# A minibinder on the strand and helix of an archaeal RNA methyltransferase

The surface this binder covered was a β-strand, the helix beside it and a neighboring loop, on an RNA methyltransferase from a Candidatus Bathyarchaeota archaeon. All structures and binding outcomes here were computed, not measured, and these predictions may be mistaken.

Target sequence: MREFNLIVTCPRGMEFDAVYNIKDLLSEVGDSEAEAWETDISGLILAKTRLDPIEAVRRIRDYVKANPDRVGVVKRIIPIQRYVQSRIEAIVDAVRELKDMIKENEKFRITIEKRHTQLGSREIIVEAAKLIDRKVDLENPDKIVLIEIVGPMTGISILKPSDIVNLEKEVSGAG

Starting binder, 65 residues: MSRSRRTASATLTLGDQPVHLVLTLTGGPEPWDVAAKGGSEFAVPEHRRRFDAAFDDVERRAAAQ

This is the structural model for those sequences.
Amino acid sequence: MREFNLIVTCPRGMEFDAVYNIKDLLSEVGDSEAEAWETDISGLILAKTRLDPIEAVRRIRDYVKANPDRVGVVKRIIPIQRYVQSRIEAIVDAVRELKDMIKENEKFRITIEKRHTQLGSREIIVEAAKLIDRKVDLENPDKIVLIEIVGPMTGISILKPSDIVNLEKEVSGAG
Amino acid sequence: MSRSRRTASATLTLGDQPVHLVLTLTGGPEPWDVAAKGGSEFAVPEHRRRFDAAFDDVERRAAAQ
């Protein structure tokens, strides 16, 4: 599987159009050489930007607020900070590297999304929870420990909820 | 349901550590949303058994909706 640093969602059956849409958005915000490709997973495409992925999604959010007509079929854009094999030890090591992004006074939750894998969520939850000594809040976290399993490879991020960009929500707020 | 969402949840305490599990089945990626910290509590066999049972129950109930 090709290395990615963005996970992009779209309506089922719109994956081909979503590839063009995300590449166009990335070009508008400073990466005219971004790659994007379909997967065998319905409603999900992957991308690789040369920009910092968190910076990229923030720029796209600002761009579509100013240009609501430029939103196409892309729904969510998720920045990925670590690209690892879909193995519990590799996932746990990535969380360990990132956990200090959750500051002492901040609250977190864990979100695991998986497709096309036999890897169980239970052990990932247990091992990730062991690593992080911060307050938890399911509904109003300051940070999400996001674990995105995509077949043999997994993307991991620790990010603010607002760093998971939902273009439908951004356009209605701009309206 | 207006979105064909199937959601199940469980809340438990392992020692003094709260655990809240939510599984949502939407036809896309099937997210687990979890509020858990708990280090050494998961090493206690009885606590691990209770967690495993809650986890399995949440999966079963979400799938059954």

At the outset, the binder's third strand paired with the target's strand at I110 and I112. Its two helices met the target helix running from S121 to K130, and binder H20, A35 and K37 lay against the target loop spanning D133 to L138.

Each mutant was made from, and compared with, the best design so far, which I call the template. Edits always refer to the binder; R12 and all residues numbered 76 or higher belong to the target.

## The helix face and the paired strand

F55I, in the binder's second helix, was strongly disfavored by the calculation. The phenylalanine had rested against target S121, R122 and I125, whereas the isoleucine mutant gave no reliable docked structure. A shorter, β-branched side chain probably could not cover that patch as a flat ring did.

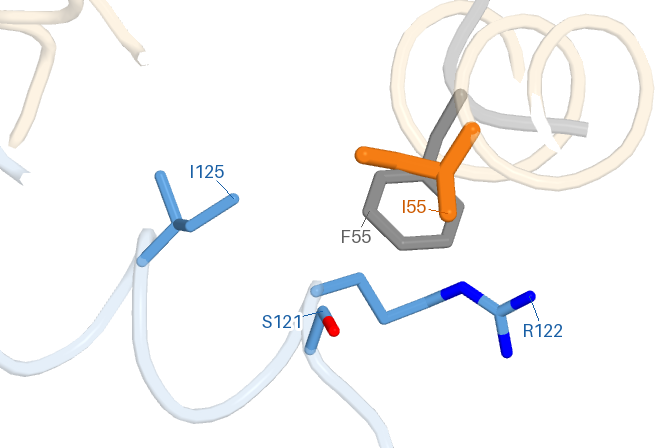
F55I beside target S121, R122 and I125, with the old side chain gray, the new one orange and target residues blue. In every panel, a dashed line is a polar contact in that particular model; the text counts only contacts that most of the models share.

With E30N, at the start of the third strand, computed binding went up sharply, and this mutant became the template. The glutamate had only grazed target I112, E113 and K114, and the asparagine grazed just I112. Elsewhere, binder V22 came to rest on target L138. These small shifts did not explain so large a gain.

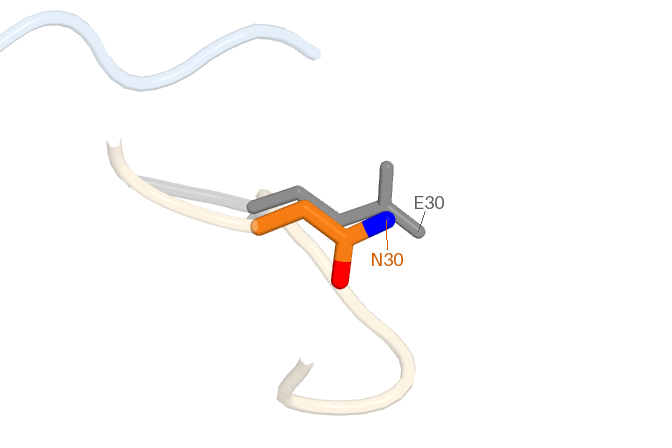
E30N, with no target residue near enough to be drawn.

A35I, farther along that strand, was predicted to diminish binding greatly. Alanine had fitted against target V136 and L138. Isoleucine reached R109 and D137 as well, but two salt bridges disappeared: binder D33 to target R109, and binder K37 to target D133. The added bulk seems to have disturbed the pairings on either side.

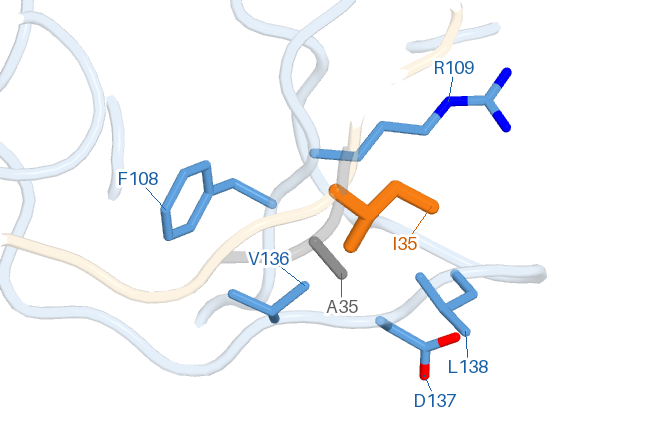
A35I among target F108, R109, V136, D137 and L138.

Combining H20R in the second strand with V34K in the third sent computed binding far down. H20 had leaned on target L138, while V34 had hydrogen-bonded to the I110 backbone and touched I125. No dependable pose remained. Both edits put a charge against a hydrophobic partner, so either could have been responsible.

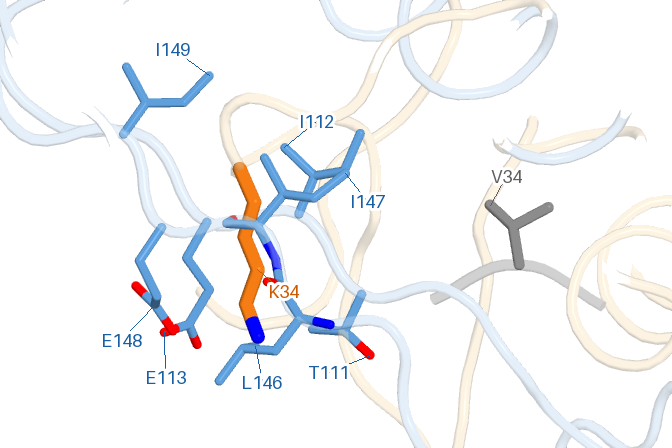
V34K overlaid on the template's pose, near target T111, I112, E113 and L146 to I149.

The calculation heavily disfavored R48I in the second helix. Arginine had formed a salt bridge with target E123 and lain across V126; isoleucine held no lasting contact, and new packing of binder D52 on target R122 did not compensate. The position apparently needed arginine's reach and charge together.

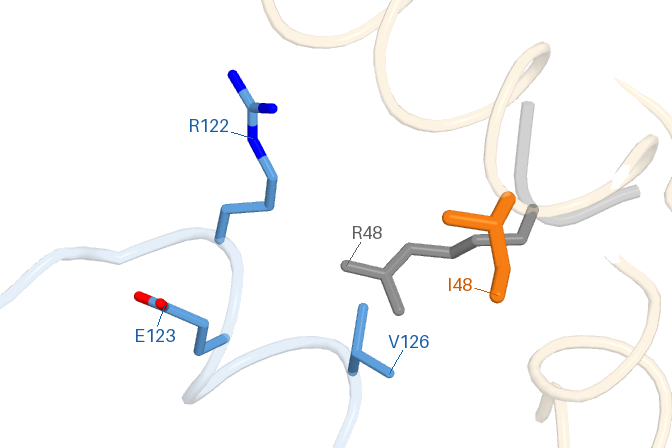
R48I opposite target R122, E123 and V126.

For the third-strand pair P31M and W32I, computed binding went down. Methionine still touched target E113, and isoleucine kept the backbone hydrogen bond to I112, but the tryptophan's packing on S121 and I125 was gone. Binder V22 also left target L138. Gains elsewhere, including a backbone bond from binder N30 to target K114, fell short. Losing the large ring was a plausible cause, though it was not tested alone.

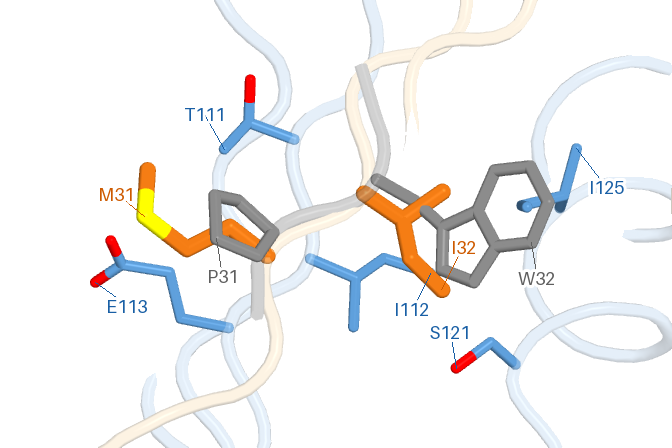
P31M and W32I near target T111, I112, E113, S121 and I125.

P31R together with G39A, in the first helix, was predicted to boost binding, and both edits entered the template. Where proline had touched only target E113, arginine covered T111 too, despite approaching the positive R76 and R109. Alanine settled onto target K130, which glycine had merely brushed. Binder N30 gained a backbone bond to target K114, while V22 lost its packing on L138. Broader strand contact or a steadier helix might each have helped.

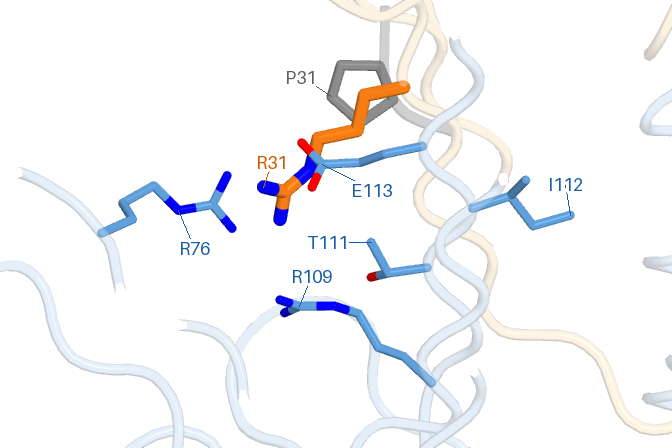
P31R beside target R76, R109, T111, I112 and E113.

## The target loop and its neighboring surfaces

Computed binding plunged with K37D, in the loop after the third strand, plus F42D in the first helix. K37 had made a salt bridge to target D133 and lain along R134 and V136; F42 had covered V126 and K130. The mutant could not be docked with confidence. Likely problems were an acid facing another acid and a charge replacing hydrophobic cover.

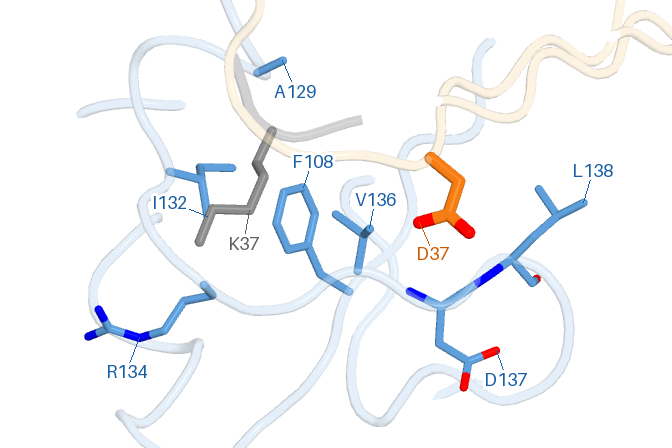
K37D superimposed on the template's pose, among target F108, A129, I132, R134 and V136 to L138.

W32S with D33Y was also strongly disfavored by the calculation. Serine lost the tryptophan's backbone bond to target I112 and its packing on S121 and I125. Tyrosine gave up the aspartate's salt bridge to R109 and hydrogen bond to T111, instead bonding to the I110 backbone and touching I125. Those had been V34's partners, suggesting that the binder strand had slipped out of register.

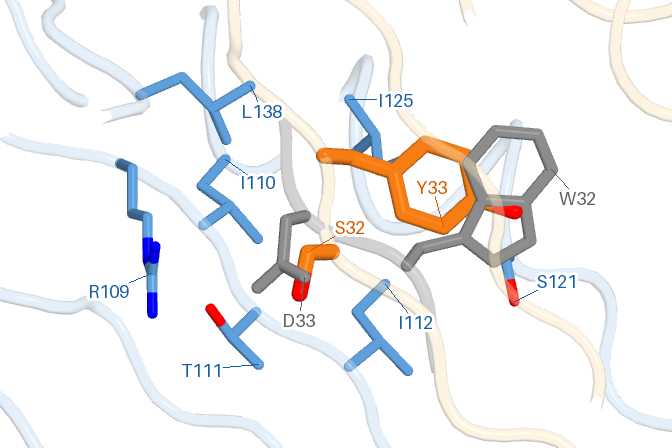
W32S and D33Y along target R109 to I112, with S121, I125 and L138.

F55Y left computed binding essentially unchanged, and the template kept its phenylalanine. Tyrosine preserved the packing on target S121, R122 and I125 and added a hydrogen bond to the R122 backbone. Set beside F55I, this suggested that the aromatic ring mattered and the hydroxyl added little.

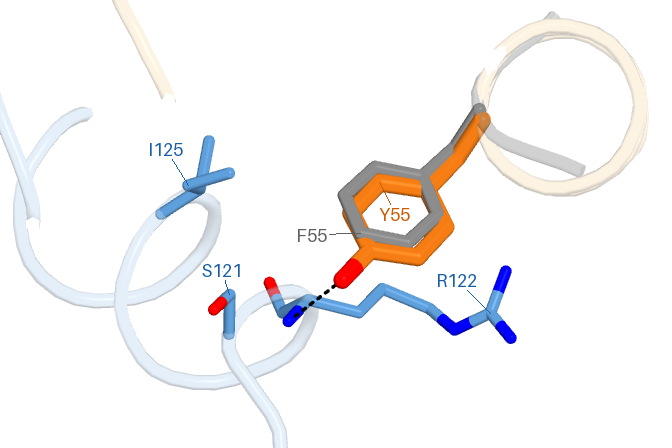
F55Y against target S121, R122 and I125.

A35L plus K37Y was predicted to diminish binding by a wide margin. Leucine added target D137 to alanine's contacts with V136 and L138. Tyrosine lay on F108 and V136 but surrendered the lysine's salt bridge to D133 and its contact with R134. Crowding, the missing charge pair or both could have accounted for the drop.

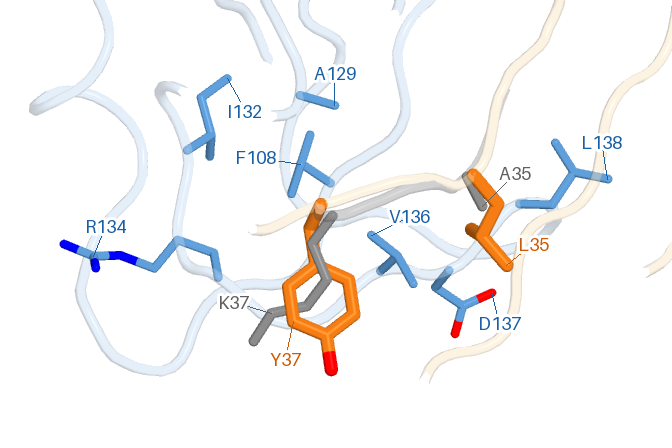
A35L and K37Y near target F108, R134, V136, D137 and L138.

The calculation was about indifferent to F42L, which was not carried forward. Leucine covered target V126 and K130 as phenylalanine had. Binder V22 regained target L138, while W32 lost S121. A sizeable hydrophobic side chain appeared to be enough here, even without a ring.

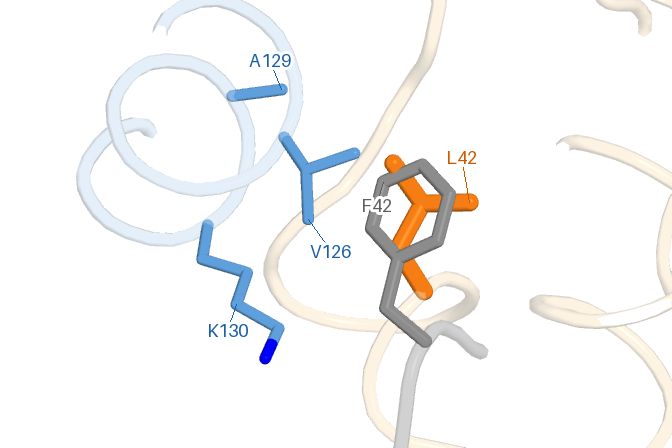
F42L facing target V126, A129 and K130.

D33P drove computed binding steeply down. The salt bridge to target R109 and the hydrogen bond to T111 both vanished, leaving only glancing contacts. Proline also lacks a backbone NH and fits poorly in the middle of a strand, so the cost may have combined lost polar partners with a distorted backbone.

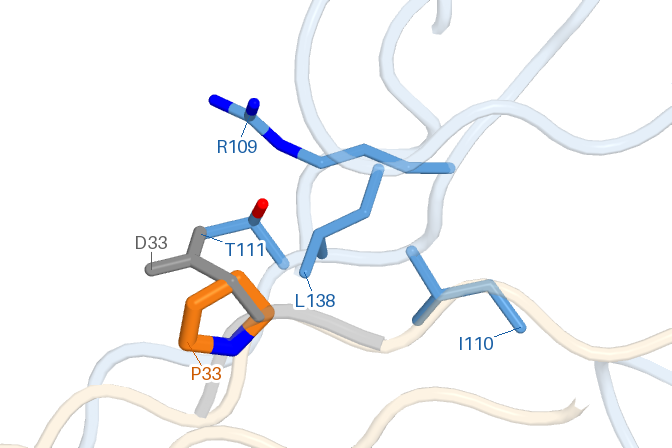
D33P next to target R109, I110, T111 and L138.

## The rim and the strand pairing

V22G in the second strand, with G38A in the loop before the first helix, was disfavored by the calculation. V22's faint contact with target L138 disappeared, and alanine skimmed A129 where glycine had skimmed both A129 and K130. Such marginal contacts explained little. Removing a valine from the sheet, or restricting a flexible turn, may have unsettled the binder itself.

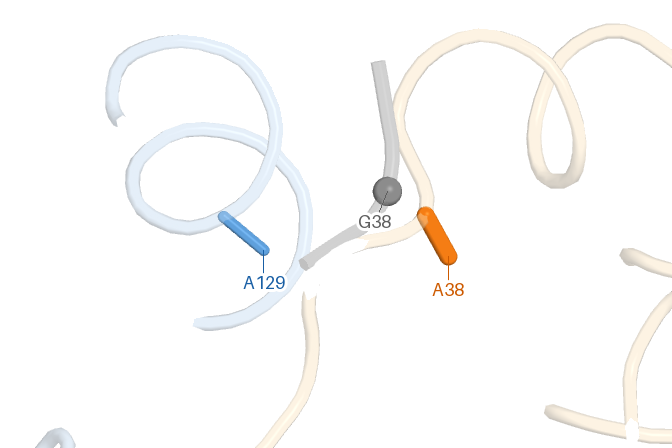
G38A near target A129.

A large fall in computed binding followed P18W, in the second strand, combined with V34M. Proline had only brushed target V136, and tryptophan found no stable partner. Methionine retained the I110 backbone bond and the I125 contact, but binder F55 came off I125. The longer side chain may have crowded that area, although the contacts did not fully account for the loss.

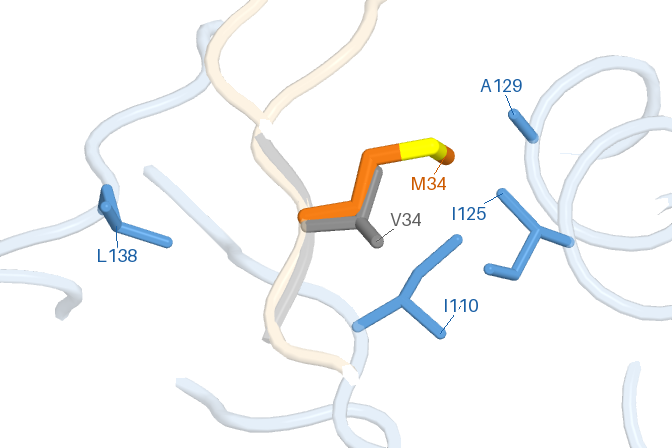
V34M among target I110, I125, A129 and L138.

N30D with R48E was predicted to diminish binding severely. N30 had bonded to the backbone of target K114, and R48 had engaged E123 and V126; the mutant had no trustworthy pose. Placing a glutamate opposite E123 likely turned attraction into repulsion, consistent with R48I, but the share due to N30D was unknown.

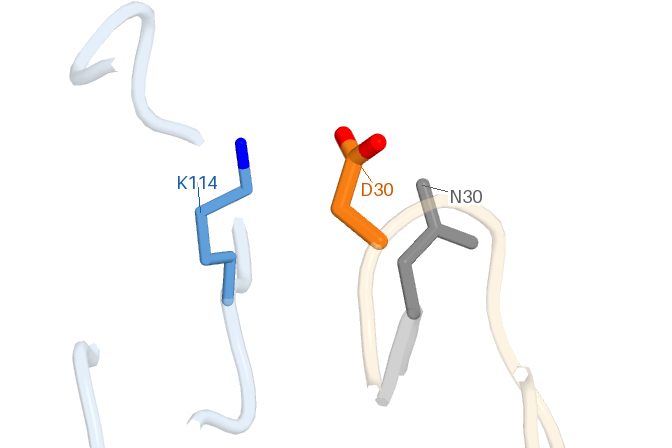
N30D beside target K114.

Computed binding declined with A35V and the second-helix edit D52Y. Valine, like isoleucine earlier, extended alanine's contacts to target R109 and D137. Tyrosine touched R122 but could not replace the aspartate's salt bridge to it. Binder H20 also came away from target L138, and W32 from S121 and I125. The pattern again suggested crowding at position 35, here confounded by a lost charge pair.

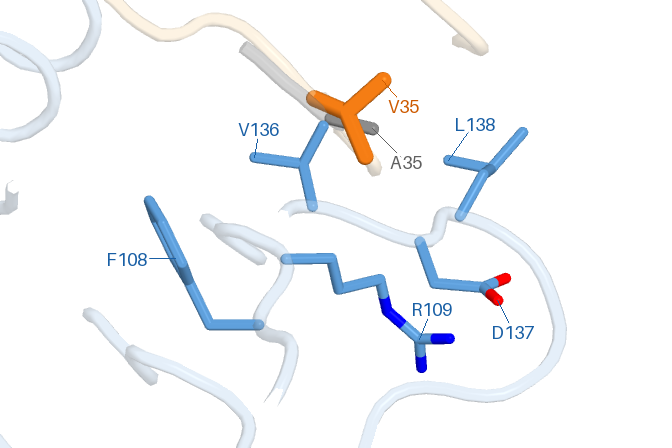
A35V surrounded by target F108, R109, V136, D137 and L138.

G27D, in the loop before the third strand, together with N30E was favored by the calculation and became the template. Aspartate only grazed target R12, losing the glycine's backbone hydrogen bond. Glutamate kept the backbone bond to K114 and added packing and a salt bridge with it. Binder K37 gained target F108 and G38 bonded to the A129 backbone, while F55 lost I125.

This restored the original E30, whose removal had earlier been strongly favored. Its value probably depended on its neighbors, now D27 and R31, and neither edit could be credited alone.

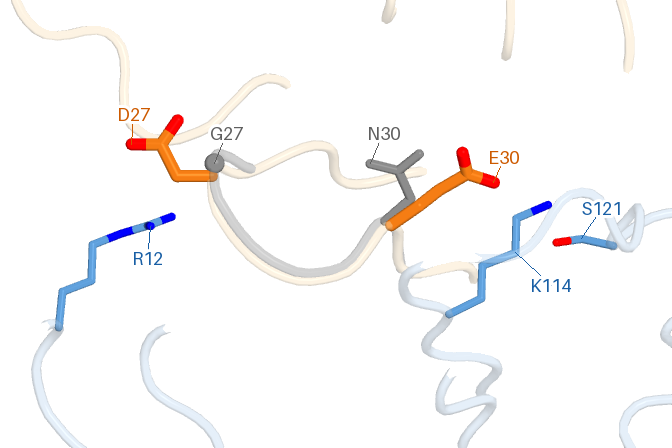
G27D and N30E with target R12, K114 and S121.

V34I paired with R48W was predicted to diminish binding. Isoleucine kept the backbone bond and added packing on target I110 and I112 to that on I125. Tryptophan lay on R122 and V126 but forfeited the E123 salt bridge. Elsewhere the changes were mixed: binder F55 regained target I125, for example, while H20 left L138 and G38 lost its bond to A129. The extra hydrophobic contact apparently did not make up for what was lost.

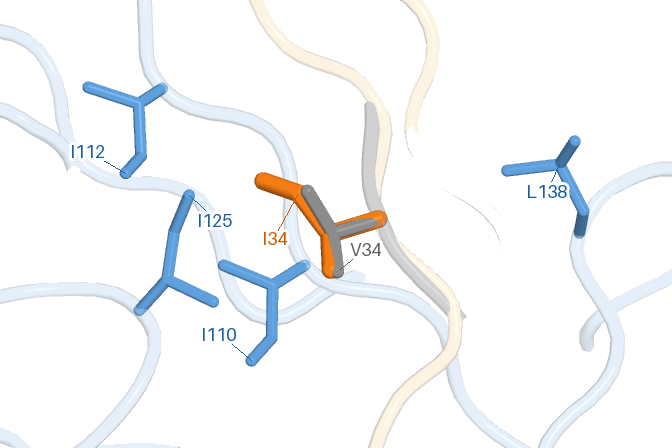
V34I among target I110, I112, I125 and L138.

## The whole interface

The best design was the template carrying G27D, P31R and G39A, with position 30 back at glutamate. Its computed binding was far above that of the start, and its interface was modelled with confidence, with R31 also forming a salt bridge to target E113.

Final binder: MSRSRRTASATLTLGDQPVHLVLTLTDGPERWDVAAKGASEFAVPEHRRRFDAAFDDVERRAAAQ

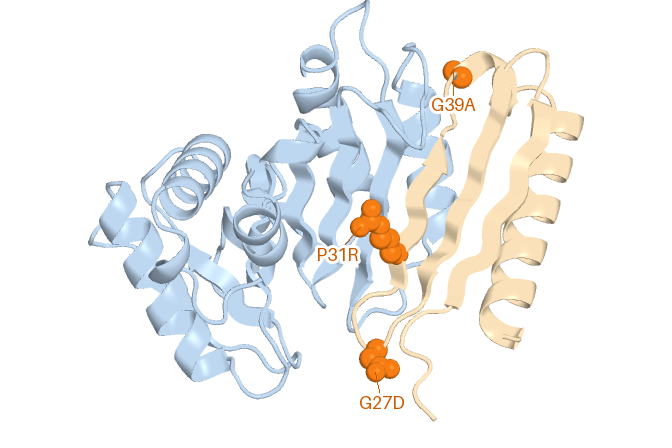
The final complex, with the target pale blue, the binder pale orange and side chains that differ from the start as orange spheres.

The predictions favored a binder strand held in register with target I110, I112 and K114 through binder V34, W32 and E30. They favored an aromatic ring at binder position 55, against target S121 and R122, and accepted either phenylalanine or leucine at 42, over V126 and K130. Position 35 did best as a small alanine against V136 and L138. W32 and V34 looked worth keeping too, though they were only changed alongside other edits.

Around that core, the calculation favored complementary charges. The clearest cases were binder R48 with target E123 and binder D33 with target R109; double mutants gave weaker support to binder K37 with D133, D52 with R122 and E30 with K114. The changes to avoid, on these predictions, were extra bulk at 35, proline in the middle of the paired strand, charges against hydrophobic patches, and trading a salt bridge for more packing.